Client: The target is a phage XkdN-like family protein from Bacillota: MSNAIELLLNANNESFERPSKIVEIPRLSKVLGKKFELKCKSLTMGKTNALRMQCANQKTGEVDIPKLQVKTLIEGVFEPEGGTFFFKNKDLHKKFQVPNAEEFMNKLLLSGEVDHLFEIITDLGEFNEDATEEIKN

The starting minibinder is: SEQDREDYRKAFELHLFRLKHQKRLFQINVDFQIAAAERQLGGDPGALAREIAAIRARESAKYAENVAKVNEQYPEDLAEVDREIRRRN

The two are predicted to dock like this:
């Protein structure tokens, strides 16, 4: 009954959804006159590593932090209700007359808002000392 | 007032957030630079150890400088909260 494989075989797949959090951007709420919220989801371990490798210099390992932040938000920020990628929305690109998700983000958000969303997404994928627990024998 | 306490709380939370963010960026850069050094110098333990020490020293210095900037900003943020409170009264 208690082995890890049997537990996983019997589990509901919906239980494995990525951690997520609804986040308000107060400045945009004021501008729009209505609460403006985005859904931040954690990135999978594989996606996190892939993005960091994409942004790292192969020789030195130095990471292009601005590039990493942009890519992280593009992959980790969703419309609150539909679950679609927020910054990839082509209708918004057309409306704001931008060629891609990065330029849309640059037009919509302040740097401090990008920093904040990046930390939220990263925190959702990271864990404190409780993420795994040492088993006493 | 309740609004005054909330304004100070937000300023403090922003300060803590900025420190956390600097620490995260520091950790990411150190980890990836060490990984690169391991790939290139893994066959030479002495050279690898020296390169890792250099990475940590360099990145720690940048981190300390960035933390100092964050710490310098906090009193300015509190002064702005003070001015905002005075405008309300």
């Amino acid at each position: 009954m208690s082995n890890a494989i049997e537990l996983l075989l019997n589990a509901n797949n919906e239980s494995f959804e990525r951690p997520s959090k609804i986040v308000e951007i107060p400045r945009l709420s004021k501008v729009l006159g209505k609460k403006f919220e985005l859904k931040c989801k954690s990135l999978t371990m594989g996606k996190t590593n892939a993005l960091r490798m994409q942004c790292a210099n192969q020789k030195t390992g130095e990471v292009d932090i601005p590039k990493l932040q942009v890519k992280t938000l593009i992959e980790g920020v969703f419309e609150p209700e539909g679950g679609t990628f927020f910054f990839k929305n082509k209708d918004l690109h057309k409306k704001f007359q931008v060629p891609n998700a990065e330029e849309f983000m640059n037009k919509l958000l302040l740097s401090g808002e990008v920093d904040h969303l990046f930390e939220i997404i990263t925190d959702l994928g990271e864990f404190n000392e409780d993420a795994t627990e040492e088993i006493k024998n | 007032s309740e609004q005054d306490r909330e304004d100070y709380r937000k300023a403090f939370e922003l300060h803590l957030f900025r420190l956390k963010h600097q620490k995260r960026l520091f950790q990411i850069n150190v980890d990836f630079q060490i990984a690169a050094a391991e790939r290139q110098l893994g066959g030479d333990p002495g050279a690898l150890a020296r390169e890792i020490a250099a990475i940590r020293a360099r990145e720690s210095a940048k981190y300390a400088e960035n933390v100092a900037k964050v710490n310098e900003q906090y009193p300015e943020d509190l002064a702005e909260v003070d001015r905002e409170i005075r405008r309300r009264n």

Consultant: All structures and effects here are computed, by comparing modelled interfaces, and none is measured.

Client: What does His21→Tyr do? In the binder's first helix, His21 hydrogen-bonds to the target's Gln69 and Glu119 and rests against Asp115 and Phe118.

Consultant: It is predicted to destabilize the complex severely. The mutant has no reliable pose, so its contacts can't be read. Probably the larger tyrosine cannot reproduce the bonding geometry of histidine's two ring nitrogens.

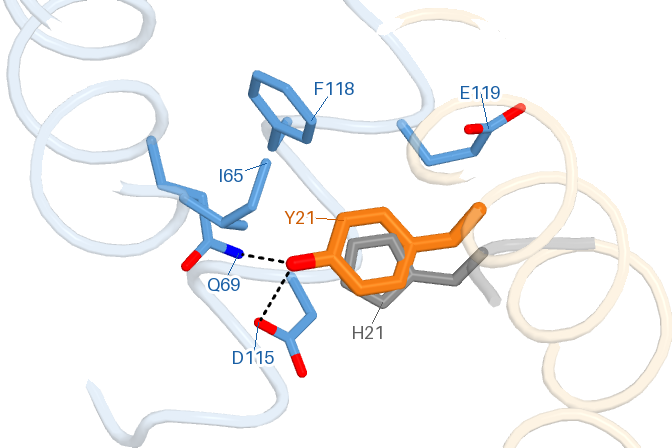
His21→Tyr near target Gln69, Asp115, Phe118 and Glu119, with the old side chain gray, the new one orange and target residues blue. Dashes in these pictures mark polar contacts in a single prediction; a bond that most other predictions lack is treated as absent in the text.

Client: And Phe17→Gln, a turn earlier? That ring lies across the target's Asp115, His116 and Glu119.

Consultant: Predicted affinity is much lower. Glutamine hydrogen-bonds to His116 but loses the other two neighbors. One polar bond apparently cannot replace a broad ring covering this target helix.

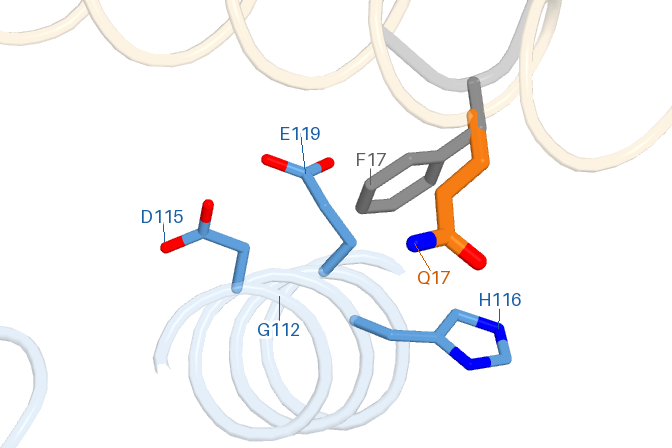
Phe17→Gln beside target Asp115, His116 and Glu119.

Client: The binder's Lys20 forms a salt bridge with target Asp123. What about Lys20→Leu?

Consultant: Predicted binding is reduced. The binder adopts a different pose, with leucine against the target's Ile65 and Phe118. The lost charge pair may have helped hold the original alignment.

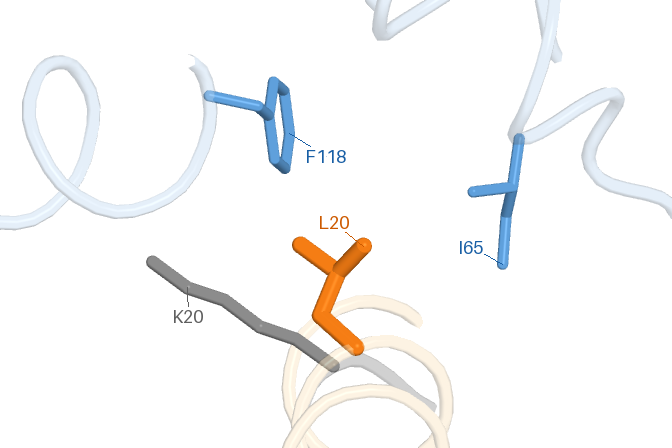
Lys20→Leu with target Ile65 and Phe118, the old binder superimposed on the new pose.

Client: How does Leu25→Val fare? The leucine leans on target Ile65.

Consultant: It is predicted to weaken binding, so the starting design remains the baseline. Valine still touches Ile65, but it is shorter and less suited to a helix, so it may fit less snugly.

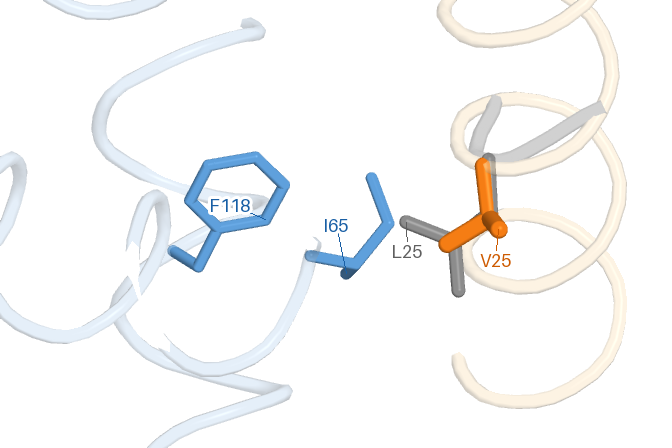
Leu25→Val near target Ile65 and Phe118.

Client: Further along that helix, Phe32 meets the target's Arg52, Met53 and Val63. What happens with Phe32→Ile?

Consultant: This is predicted to be strongly deleterious. Isoleucine keeps Arg52 and Val63 but loses Met53. Nearby, the binder's Ile28 shifts from target Val63 to Phe118, and its Asn29 loses a hydrogen bond to the Val63 backbone. Branching close to the binder's backbone may disturb how this stretch sits.

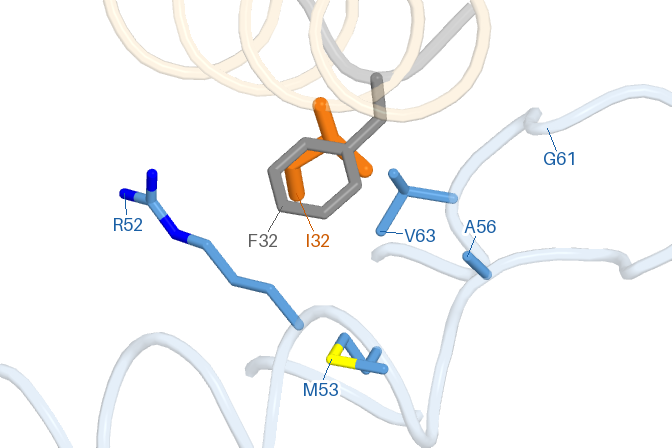
Phe32→Ile among target Arg52, Met53 and Val63.

Client: What about Asn29→Gln, given that the asparagine bonds to the backbone of Val63 in a target loop?

Consultant: The mutation is predicted to strengthen binding and becomes part of the baseline. Glutamine keeps the hydrogen bond and also nestles against Val63. Its extra methylene likely adds contact surface while letting the amide reach comfortably.

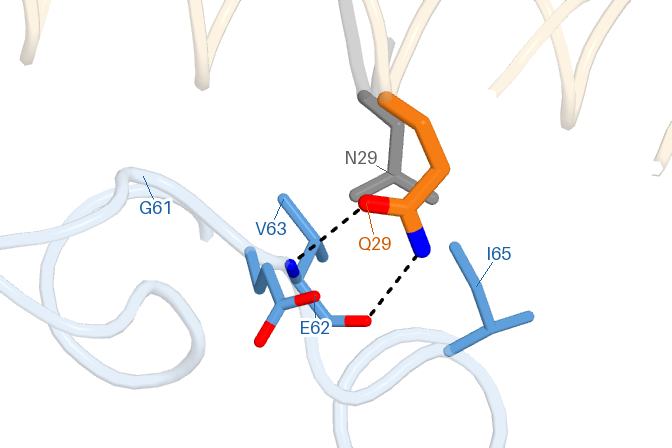
Asn29→Gln beside target Glu62, Val63 and Ile65.

Client: On that baseline, consider Arg24→His. Arg24 lies along the target's Phe118, Glu119 and Thr122, with salt bridges to Glu119 and Asp123.

Consultant: Predicted binding is essentially unchanged, and arginine stays. Histidine covers the same three residues and hydrogen-bonds to target Glu119 and Glu126. Those bonds seem to compensate for the salt bridges on this acidic surface.

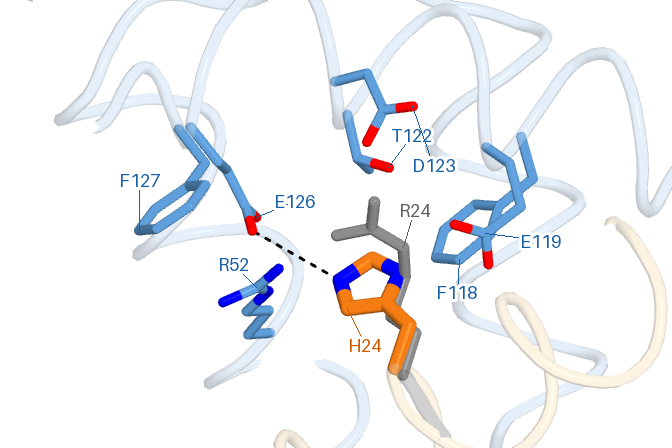
Arg24→His facing target Phe118, Glu119, Thr122, Asp123 and Glu126.

Client: And Arg39→Lys? The arginine only grazes target Gln58.

Consultant: That is predicted to be neutral and isn't kept. Lysine has no consistent contact with the target, and there was presumably little to lose at this edge.

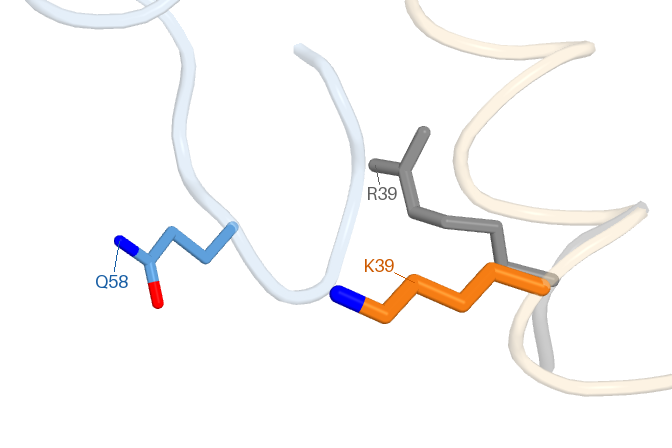
Arg39→Lys near target Gln58.

Client: The binder's Gln33 rests on Gly61 and Glu62 in the target loop. What does Gln33→Asn do?

Consultant: Predicted affinity is lower. Asparagine merely brushes Gly61, probably because it is too short. The binder's Gln29 and Phe32 pick up contacts with Gly61, but its Ile28 loses target Val63 and its Arg24 loses target Phe118.

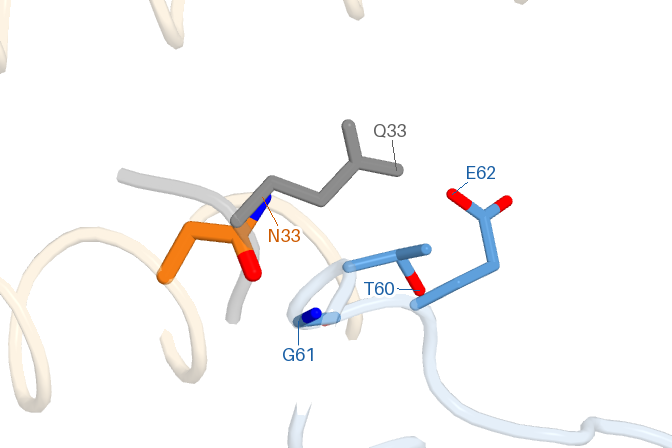
Gln33→Asn beside target Thr60, Gly61 and Glu62.

Client: What about Phe32→Tyr? In this baseline the ring touches target Arg52 and Val63.

Consultant: Predicted affinity is about the same, so phenylalanine stays. Tyrosine adds the target's Met53 and Ala56, while the binder's His21 and Arg24 slip off Phe118 and its Gln33 leaves Gly61. The gains and losses may cancel.

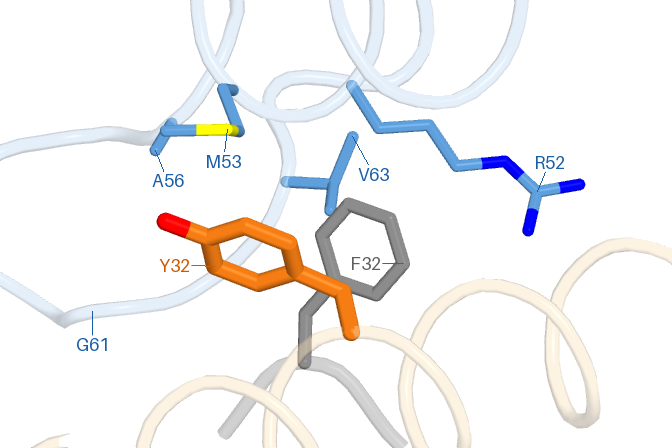
Phe32→Tyr among target Arg52, Met53, Ala56 and Val63.

Client: And Gln40→Phe, where the glutamine skims the target's Gln58 and Lys59?

Consultant: No real change in stability is predicted, and the baseline stands. The ring settles against Lys59, but such a peripheral contact probably counts for little.

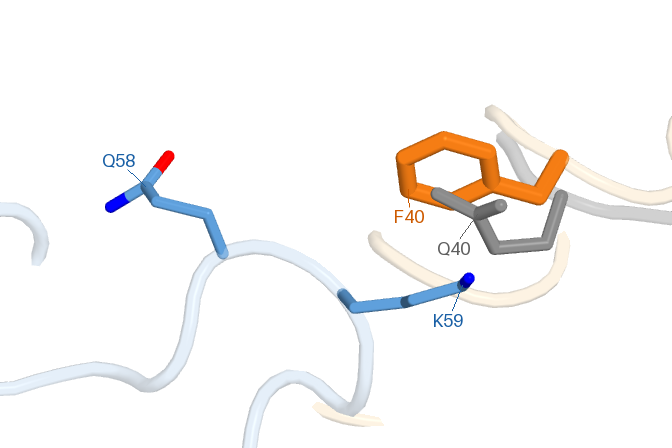
Gln40→Phe near target Gln58 and Lys59.

Client: Back to Leu25, which sits against target Ile65: how does Leu25→Tyr compare?

Consultant: It is predicted to destabilize the complex. Tyrosine keeps Ile65 and hydrogen-bonds to target Gln69, yet the binder's Arg24 loses Phe118 and its Gln33 loses both loop contacts. The ring may nudge the helix away. Taken with the valine result, this suggests leucine's size and shape suit the site.

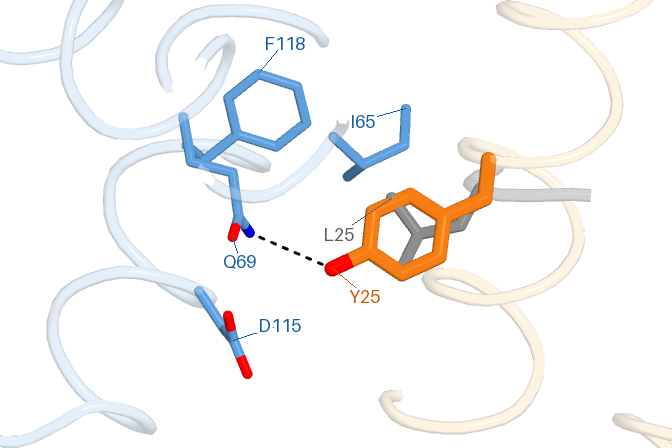
Leu25→Tyr near target Ile65, Gln69 and Phe118.

Client: What about Arg24→Met? Arginine provides both surface contact and the bridges to target Glu119 and Asp123.

Consultant: Predicted binding is reduced. Methionine still covers the target's Phe118, Glu119 and Thr122, but makes no polar bonds. The binder's Lys20 gains a bridge to Glu119, while its His21 loses packing against Phe118 and Glu119. Since histidine is tolerated at 24, bonding to the acids seems to matter more than a full charge.

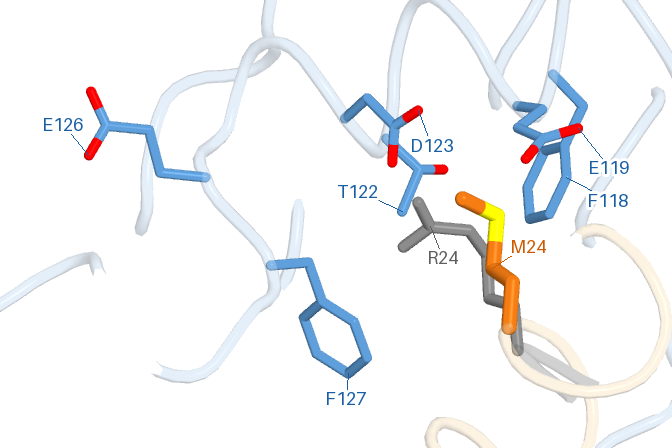
Arg24→Met facing target Phe118, Glu119, Thr122 and Asp123.

Client: The binder's Ile28 touches target Val63. What is the effect of Ile28→Glu?

Consultant: The mutation is predicted to weaken binding sharply. Glutamate hardly reaches Val63, though the binder's Phe32 gains contact with target Gly61. The target's Val63, Ile65, Leu68 and Phe118 make these surroundings hydrophobic, where a carboxylate would likely shed water without finding a partner.

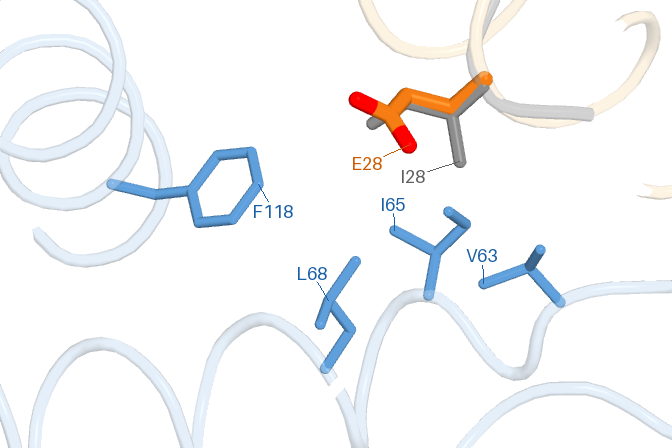
Ile28→Glu among target Val63, Ile65, Leu68 and Phe118.

Client: And Phe32→Ser, replacing the ring that lies against target Arg52 and Val63?

Consultant: It is predicted to be beneficial, and it joins Gln29 in the baseline. Serine gives up those contacts and hydrogen-bonds to the backbone of target Gly61. A small polar group may let the loop settle against the helix. Bulk is apparently unnecessary here, as tyrosine adds nothing and isoleucine is strongly disfavored.

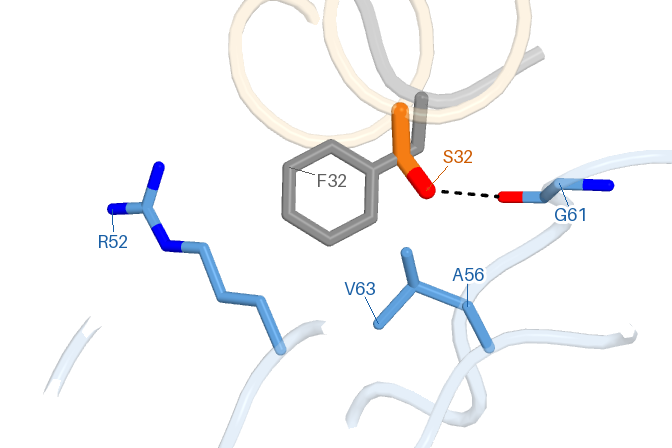
Phe32→Ser near target Arg52, Gly61 and Val63.

Client: From there, what does Gln29→Glu do? Gln29 both touches target Val63 and bonds to its backbone.

Consultant: Predicted binding is unchanged, so glutamine remains. Glutamate preserves both interactions, suggesting that length and a hydrogen-bond acceptor are what count. On the binder's second helix, Lys62 loses a salt bridge to target Glu62, while Glu59 moves clear of that same acid, perhaps an even trade.

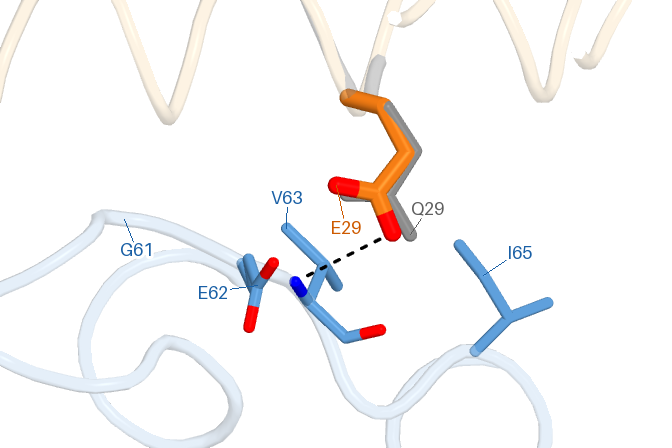
Gln29→Glu beside target Glu62, Val63 and Ile65.

Client: What about Gln27→Arg? The glutamine has no lasting contact with the target.

Consultant: The mutation is predicted to be neutral and is left out. Arginine finds no steady partner either, which probably explains the lack of effect.

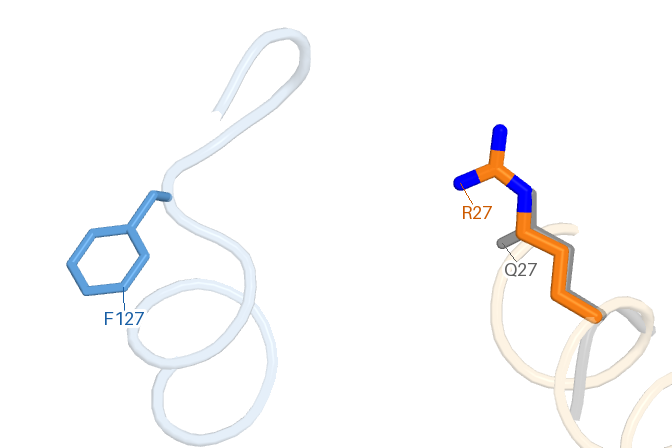
Gln27→Arg with target Phe127.

Client: How about Arg24→Trp? The arginine still spans the target's Phe118, Glu119 and Thr122 and pairs with Glu119 and Asp123.

Consultant: Predicted affinity is lower. Tryptophan touches Phe118 and Thr122 but bonds to no acid. The binder's Phe17 slides from target Asp115 and His116 to Ile120 and Asp123, and its His21 loses the bond to target Gln69. Bulk may displace the helix, compounding the loss of polar bonds also seen with methionine.

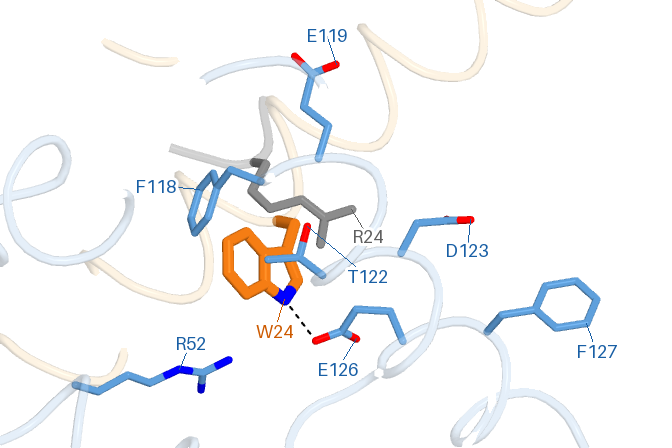
Arg24→Trp facing target Phe118, Glu119, Thr122 and Asp123.

Client: And Gln33→Arg, where glutamine lies on target Gly61 and Glu62?

Consultant: Predicted affinity stays level, and glutamine is retained. Arginine keeps both contacts and forms a salt bridge with target Glu62. However, the binder's Lys62 loses its own bridge to that residue, and its Glu59 again moves away. One bridge may simply replace another.

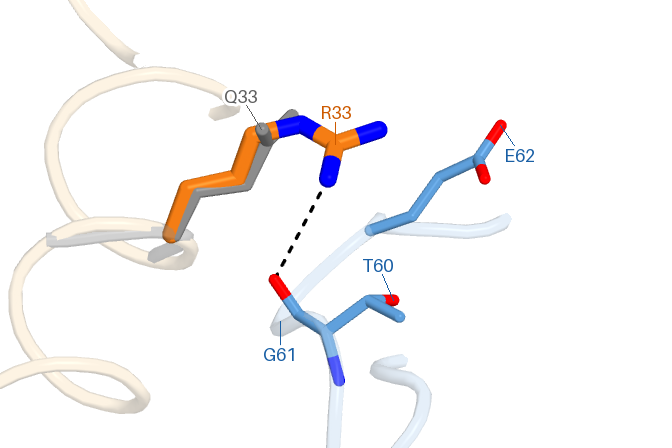
Gln33→Arg beside target Thr60, Gly61 and Glu62.

Client: Which design is best overall?

Consultant: The one carrying Asn29→Gln/Phe32→Ser, with a confidently modelled interface and much higher predicted affinity than the start: SEQDREDYRKAFELHLFRLKHQKRLFQIQVDSQIAAAERQLGGDPGALAREIAAIRARESAKYAENVAKVNEQYPEDLAEVDREIRRRN

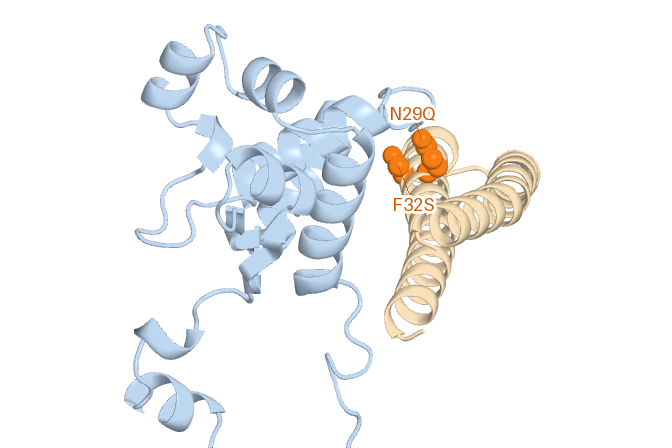
The final complex, with the target pale blue, the binder pale orange and the changed side chains, Gln29 and Ser32, as orange spheres.

Client: So what does this target want from a binder?

Consultant: The predictions favor one helix spanning three patches. Against the target helix running from Asp115 to Glu126, they favor the binder's aromatic Phe17, positive Lys20 and hydrogen-bonding His21, plus arginine or histidine at 24 to engage the acids. The hydrophobic patch around the target's Val63, Ile65, Leu68 and Phe118 is best served by binder Leu25 and Ile28. Along the target's Gly61 to Val63 loop, they favor backbone hydrogen bonds from glutamine or glutamate at binder position 29 and a small serine at 32, with the reach of glutamine or arginine at 33.

The largest predicted penalties come from glutamine at binder position 17, tyrosine at 21, glutamate at 28 and isoleucine at 32. The predictions also argue against removing the charge at 20, giving up polar bonds at 24, resizing Leu25 or shortening 33. The mutations tried at 27, 39 and 40 make little predicted difference.